Interviewer: The surface this binder covers is a patch of strands and adjoining loops on a copper(I)-binding protein from Rhodobacterales.

The target sequence is MKRRFAQGALILQLALWPLAALSQQATGDGDIIVEKLWARATTPGNKAAAVYLTIRNTGQNQIDLIGVRTDRASIETLHKTTTDAQGSVRMSALANLWIAPGESVTLEPGGLHVMLLDLDTPLIEGETLPLRLKFYDGDDLTVIVPILPSDTTGPQP

The starting design, a 67-residue minibinder, is QNEEDRPLSEEEKQELFNELVQRARKSGKFSEAQIDQIMFHLPLVMYKGATAREMREEFEKFTKSLQ

The predicted pose of the binder on its target:
């Protein structure tokens, strides 16, 4: 009986510690981690913005991002910018974004991004922008995007 | 009908988008961040079935606002 009491107390403390640490460090839901989020503040007269972030799939199944929603814009799409060898640029919408098990997808300037069109109010430096990420056959995930200066080239100089 | 006032196809919108972005780059007047802003602004008119006139006018209005 003495072994049961000592083991019980140790198990209780270990269980509380790992749960608290994991919940404070994760910006995800289950097998999805979203990190390195940012957007530029909008300039006067500009009602369009791009949102950048990284999505990591830590699970064993493919994740399929099918949409993004915010109350701040009328139109929210996944988009891609491509530049060919001649420097010609194209911008096109994507219906979805597949993230294989154990992989990450990075949304960044010159590549993949969330496009927000018809913003109802400007994005103001120092404020935040809530987004809902919508997944095929999964729960929505709300993330918080920091709004950086309009001349920023990334989350780090 | 005026060719500038007909709705563009998706490929025609991409061709004009590229033309306008390259014009901004060649001007030397805009930073990398400002070129990105120009590229994200043009979709406001492209998404709504833009004509060439609407895309060029919006480009000129927006790029002027960055100066």
């Amino acid at each position: 009986m003495k072994r049961r009491f000592a083991q019980g107390a140790l198990i209780l403390q270990l269980a509380l510690w790992p749960l608290a640490a994991l919940s404070q460090q994760a910006t995800g839901d289950g097998d999805i981690i979203v990190e390195k989020l940012w957007a530029r503040a909008t300039t006067p007269g500009n009602k369009a913005a791009a949102v950048y972030l990284t999505i990591r799939n830590t699970g064993q199944n493919q994740i399929d991002l099918i949409g993004v929603r915010t109350d701040r814009a009328s139109i929210e799409t996944l988009h891609k910018t491509t530049t060919d060898a001649q420097g010609s640029v194209r911008m096109s919408a994507l219906a979805n974004l597949w993230i294989a098990p154990g992989e990450s997808v990075t949304l960044e300037p010159g590549g993949l991004h969330v496009m927000l069109l018809d913003l109802d109010t400007p994005l103001i430096e120092g404020e935040t922008l809530p987004l809902r990420l919508k997944f095929y056959d999964g729960d929505d995930l709300t993330v918080i995007v920091p709004i950086l200066p309009s001349d920023t080239t990334g989350p780090q100089p | 009908q005026n060719e500038e006032d007909r709705p563009l196809s998706e490929e025609e919108k991409q061709e004009l988008f590229n033309e306008l972005v390259q014009r901004a780059r060649k001007s030397g007047k805009f930073s990398e961040a400002q070129i990105d802003q120009i590229m994200f602004h043009l979709p406001l008119v492209m998404y709504k079935g833009a004509t060439a006139r609407e895309m060029r006018e919006e480009f000129e209005k927006f790029t002027k606002s960055l100066q």

How do they meet?

Designer: The binder's first helix lies along target residues G87 to M91. Its second crosses the strands carrying A50, Y52, M115 and L117, and its third reaches the loop at T43 and N46. All structures and binding effects here are computed, and none is measured.

Interviewer: Binder L44, in the second helix, rests against target K47, A48 and L117. True or false: L44->F weakens binding.

Designer: True, it is predicted to weaken. Of those partners, the ring keeps only A48. The larger, stiffer side chain probably fits poorly in these surroundings.

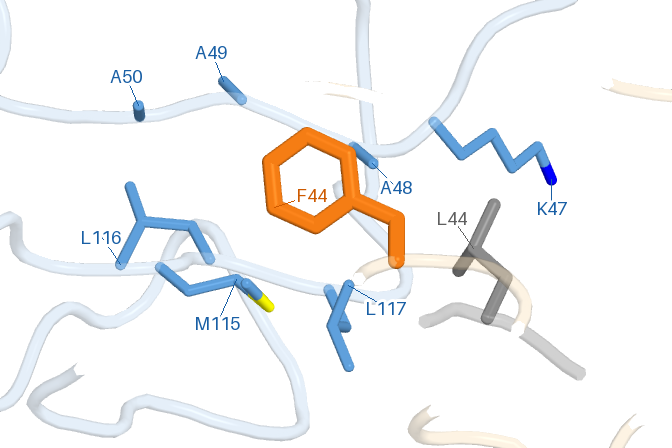
L44->F near target K47, A48 and L117, with the old side chain gray, the new one orange and target residues blue. Only one of the repeated predictions is pictured each time, with dashes for its possible hydrogen bonds; the discussion ignores those that don't recur across predictions.

Interviewer: Binder F17, in the first helix, lies on target V89 and M91. Predict the effect of F17->Y on complex formation.

Designer: It is predicted to be disfavoured. Tyrosine keeps the same partners, while contacts shift along the second helix. The added hydroxyl may be unwelcome beside these nonpolar side chains.

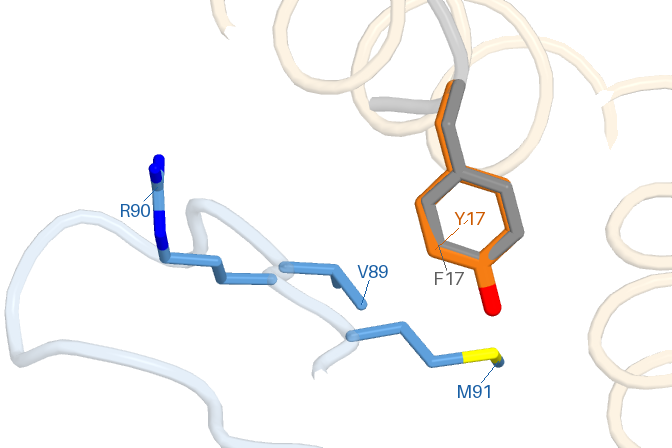
F17->Y beside target V89, R90 and M91.

Interviewer: Binder K48 forms a salt bridge with target D118. Your verdict on K48->H: help, hindrance or neither?

Designer: A predicted hindrance. Histidine, shorter and mostly uncharged, makes no lasting contact with the target. Binder Y47 gains a hydrogen bond to target H79, but that apparently does not compensate.

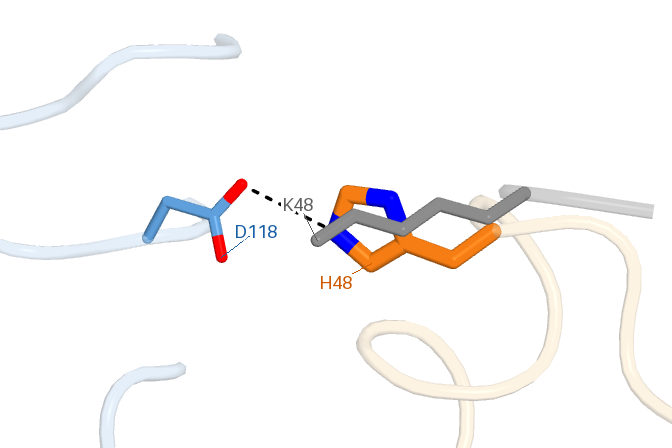
K48->H near target D118.

Interviewer: Binder Q37 hydrogen-bonds to the backbone of target S150. After Q37->H, how well does the variant bind?

Designer: Probably far less well. It has no reliable predicted placement on the target, so I can only suggest that a rigid ring cannot reproduce the reach of glutamine's flexible amide.

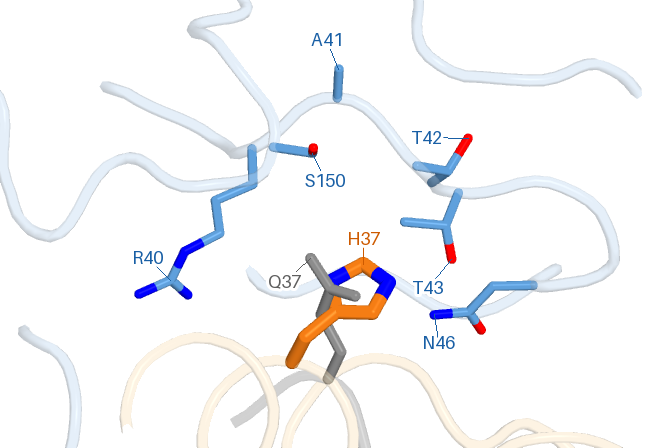
Q37->H laid onto the earlier design's pose, near target R40, N46 and S150.

Interviewer: Binder Q14 leans on target R90 and hydrogen-bonds to the backbone of target M91. True or false: Q14->D weakens binding.

Designer: True, and the predicted loss is large, with the binding arrangement left uncertain. An acid near arginine sounds attractive, but aspartate is shorter and cannot donate a hydrogen bond, which may matter more.

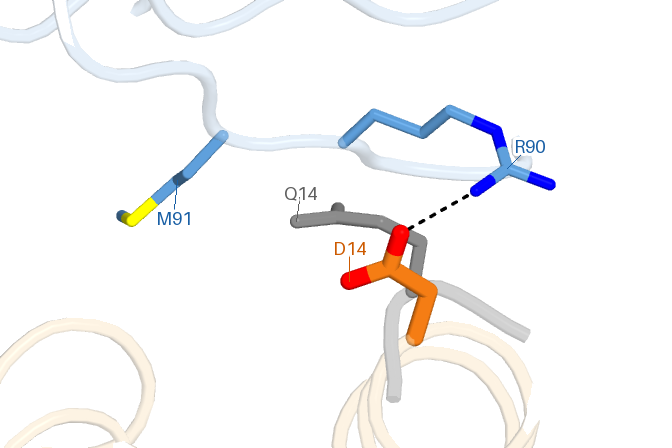
Q14->D near target R90 and M91.

Interviewer: In the third helix, binder F62 sits against target N46. What do you predict for complex formation with F62->Y?

Designer: It is expected to be strongly disfavoured. No trustworthy complex emerges, so contacts cannot explain it. The hydroxyl might disturb either the interface or the binder's own packing.

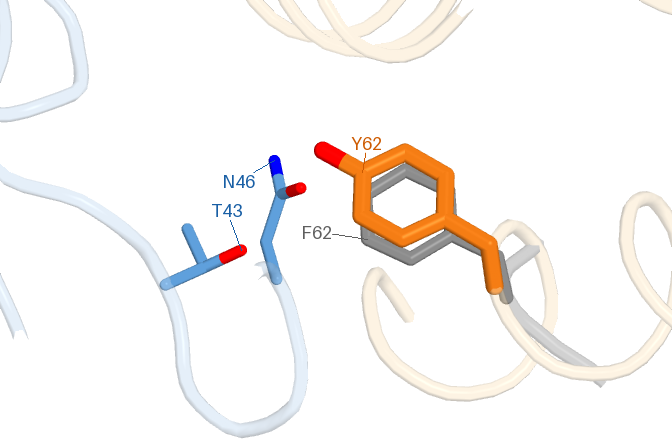
F62->Y laid onto the earlier design's pose, near target T43 and N46.

Interviewer: Binder F40, in the second helix, touches target A50, Y52, M91, H113 and M115. Is F40->E a help, a hindrance or neither?

Designer: A help, by prediction, and this variant becomes the running best. Glutamate stays against A50, forms a salt bridge with target R40 and hydrogen-bonds to Y52, while binder P43 gains contact with target M91. Giving up an aromatic ring is often costly, but this site has polar partners that an acid seems to use better.

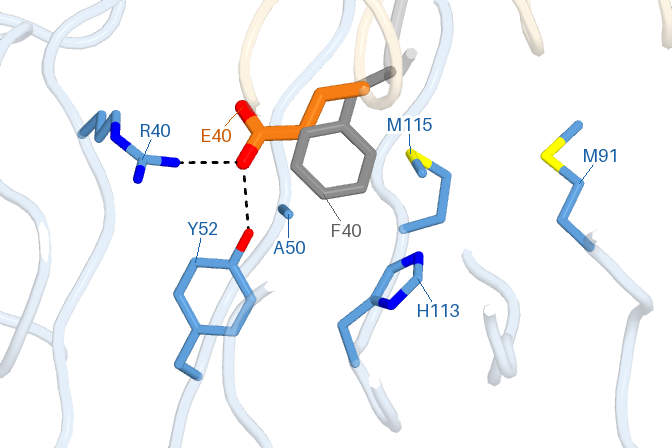
F40->E among target R40, A50, Y52, M91 and M115.

Interviewer: With E40 carried forward, binder H41 touches and hydrogen-bonds to target N46. How does binding look after H41->N?

Designer: Probably poorer than in the running best. Asparagine turns to target A49 and the backbone of A50, and binder P43 loses target M91. Histidine's hold on the N46 loop seems worth more than the replacement contacts.

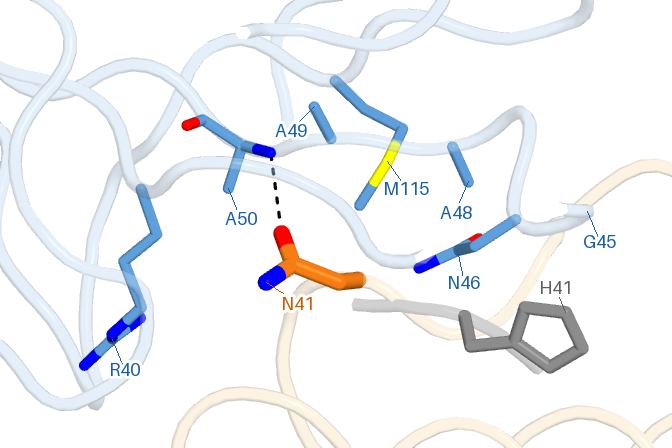
H41->N near target N46, A49 and A50.

Interviewer: In the running best, binder L44 touches just target L117. True or false: L44->F weakens binding here.

Designer: False, it is predicted to strengthen, and the running best now carries E40 and F44. The ring lies against target K47 and D118, and binder P43 gains target M115, although binder Q37 loses its hydrogen bond. The same mutation hurt the starting design, and the only difference in sequence is F40->E. Perhaps removing that ring, one helical turn away, lets the helix settle so that this one fits.

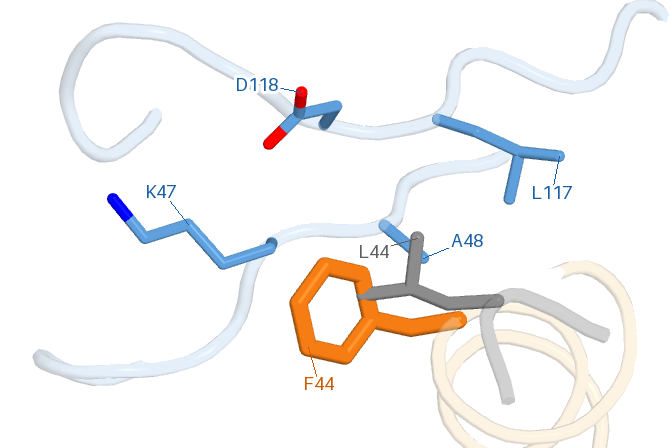
L44->F near target K47, L117 and D118.

Interviewer: So binder F44 now rests on target K47 and D118. Predict how F44->M affects complex formation.

Designer: It is predicted to be disfavoured. Methionine keeps those partners and adds target A48 and L117, while binder Q37 slips off target S150. Wider contact is not necessarily better. With E40 present, a flat, rigid ring may serve better than a flexible chain.

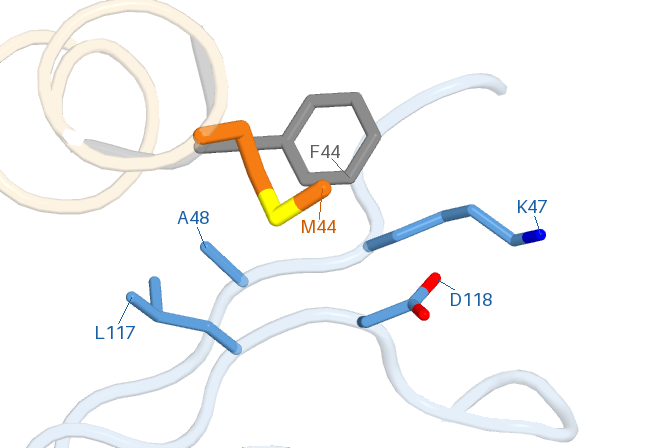
F44->M among target K47, A48, L117 and D118.

Interviewer: Early in the second helix, binder A33 touches target D151. What is your verdict on A33->E?

Designer: A major hindrance in the prediction. Glutamate leaves D151 for target T153, and binder D36 stops packing against target R40. New backbone hydrogen bonds elsewhere do not rescue it. Repulsion from the acidic D151 is a plausible cause.

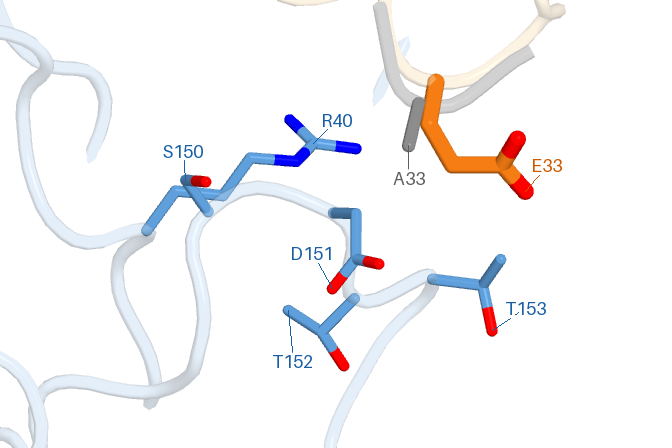
A33->E near target R40, D151 and T153.

Interviewer: Binder Q22, in the first helix, hydrogen-bonds to the backbone of target G87. After Q22->E, how well does it bind?

Designer: Probably much less well. Glutamate only grazes G87. Its shape is nearly the same, but it lacks the amide NH2 that likely donates to the backbone carbonyl.

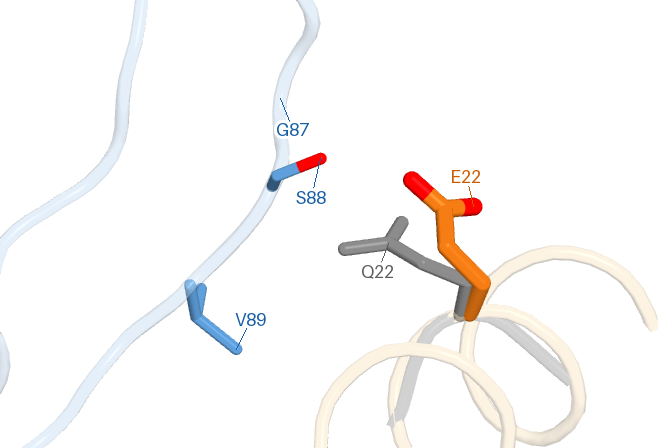
Q22->E near target G87, S88 and V89.

Interviewer: Back to binder A33, against target D151. True or false: A33->V weakens binding.

Designer: False, predicted binding barely shifts, and the running best keeps alanine. Valine retains D151 and adds target T153. Binder D36 loses its packing on target R40 here too, so that loss alone is unlikely to explain glutamate's result. Charge or length looks more likely.

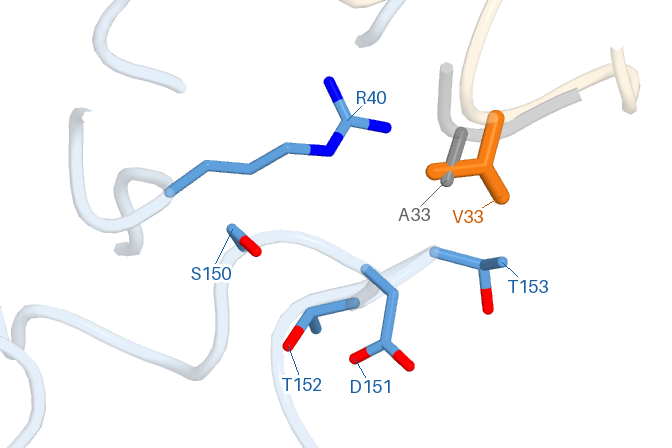
A33->V near target R40, D151 and T153.

Interviewer: Binder D36 lies against target R40 and forms a salt bridge with it. What is the prediction for complex formation with D36->L?

Designer: It is predicted to be heavily disfavoured. Leucine touches target P109 instead, and binder F17, A33 and Q37 all lose packing contacts. The charge pair probably helps position the whole binder, which a nonpolar side chain cannot do.

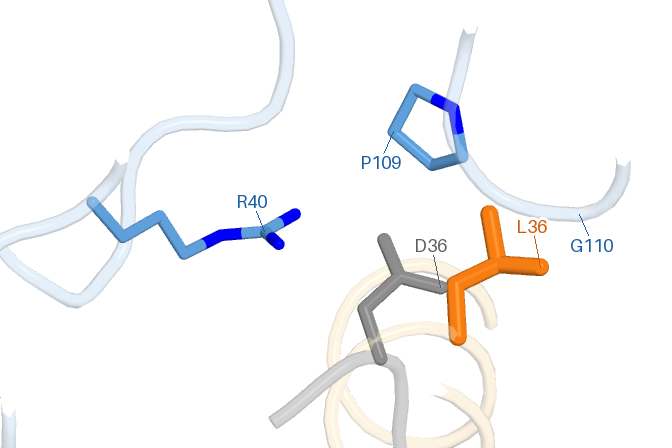
D36->L near target R40 and P109.

Interviewer: Binder N18 touches target S88 and V89, hydrogen-bonding to S88 and to the V89 backbone. Does N18->Q help, hinder or do neither?

Designer: It hinders predicted binding. Glutamine keeps S88 but loses V89, and binder Q22 loses its bond to target G87. The extra methylene seems to put the amide out of register with the strand.

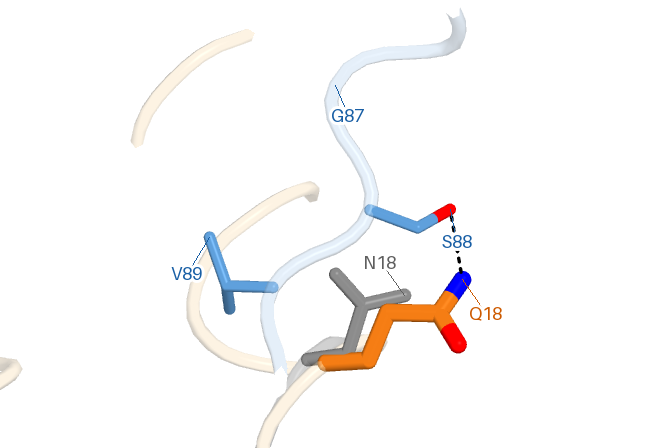
N18->Q beside target G87, S88 and V89.

Interviewer: Return to binder Q22 and its bond to the backbone of target G87. How well does the variant bind after Q22->A?

Designer: Probably far worse. Alanine has no persistent contact with the target. Since a neutral replacement and an acidic one both fare badly, the missing hydrogen bond is the simplest explanation.

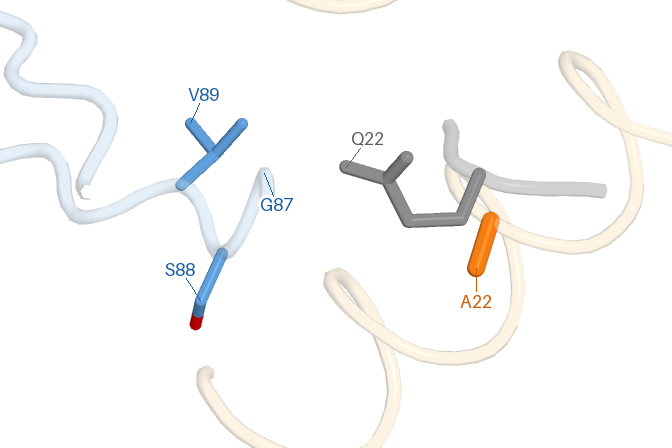
Q22->A near target G87, S88 and V89.

Interviewer: Binder P43, in the second helix, sits on target M91 and M115. True or false: P43->F weakens binding.

Designer: False, predicted binding strengthens, making this the running best. Phenylalanine keeps both methionines and extends to target H79 and L117. Binder M39 gains target M91, and binder Q37 regains its bond to target S150. The ring probably fills a largely nonpolar patch, and removing proline may also steady the helix. Notably, binder E40 loses its salt bridge and its bond to target Y52, so the gain does not depend on keeping them.

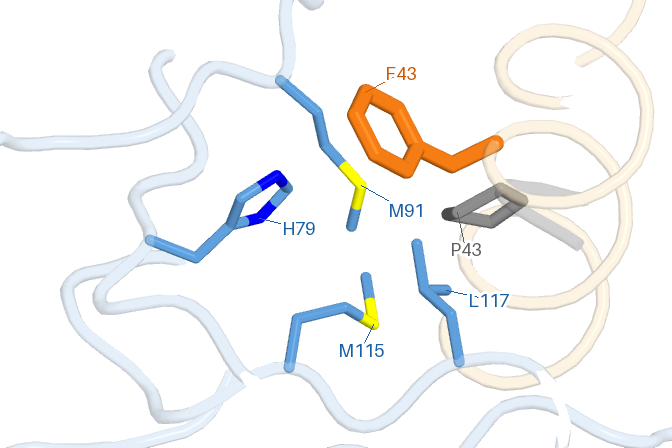
P43->F among target H79, M91, M115 and L117.

Interviewer: Which design is best overall?

Designer: The one carrying F40->E, L44->F and P43->F. It has a confidently modelled interface and is predicted to bind far better than the start.

Its sequence is QNEEDRPLSEEEKQELFNELVQRARKSGKFSEAQIDQIMEHLFFVMYKGATAREMREEFEKFTKSLQ

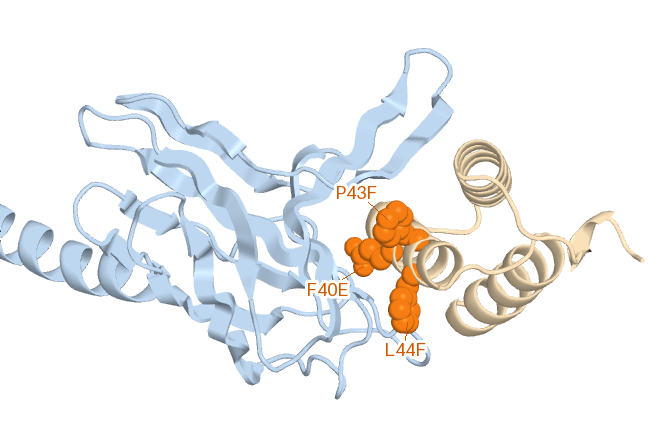
The whole final complex, with the target pale blue, the binder pale orange and side chains that differ from the start as orange spheres.

Interviewer: What does this target want from a binder?

Designer: Along the target's G87 to M91 strand, the predictions favour amides of the right length at binder Q14, N18 and Q22, each bonding to the backbone, with F17 and V21 covering target V89.

In the second helix, they favour an acid at D36 for target R40, Q37 for the target's S150 backbone, and a small, uncharged residue at 33 beside target D151. Binder F43 covers the target's methionines, and F44 lies by target K47, L117 and D118, though its benefit appears only with E40 present. Binder E40 itself ends up against target A48 to A50 and M115. In the third helix, F62 is preferred against target N46. Binder H41 and K48 also beat their replacements, although neither shows a steady contact in the final model.

The predictions argue against acids at binder positions 14, 22 and 33, tyrosine at 17 or 62, histidine at 37, and removing the charge at 36. They also favour judging each mutation in the design that will carry it, since a change nearby can reverse its effect.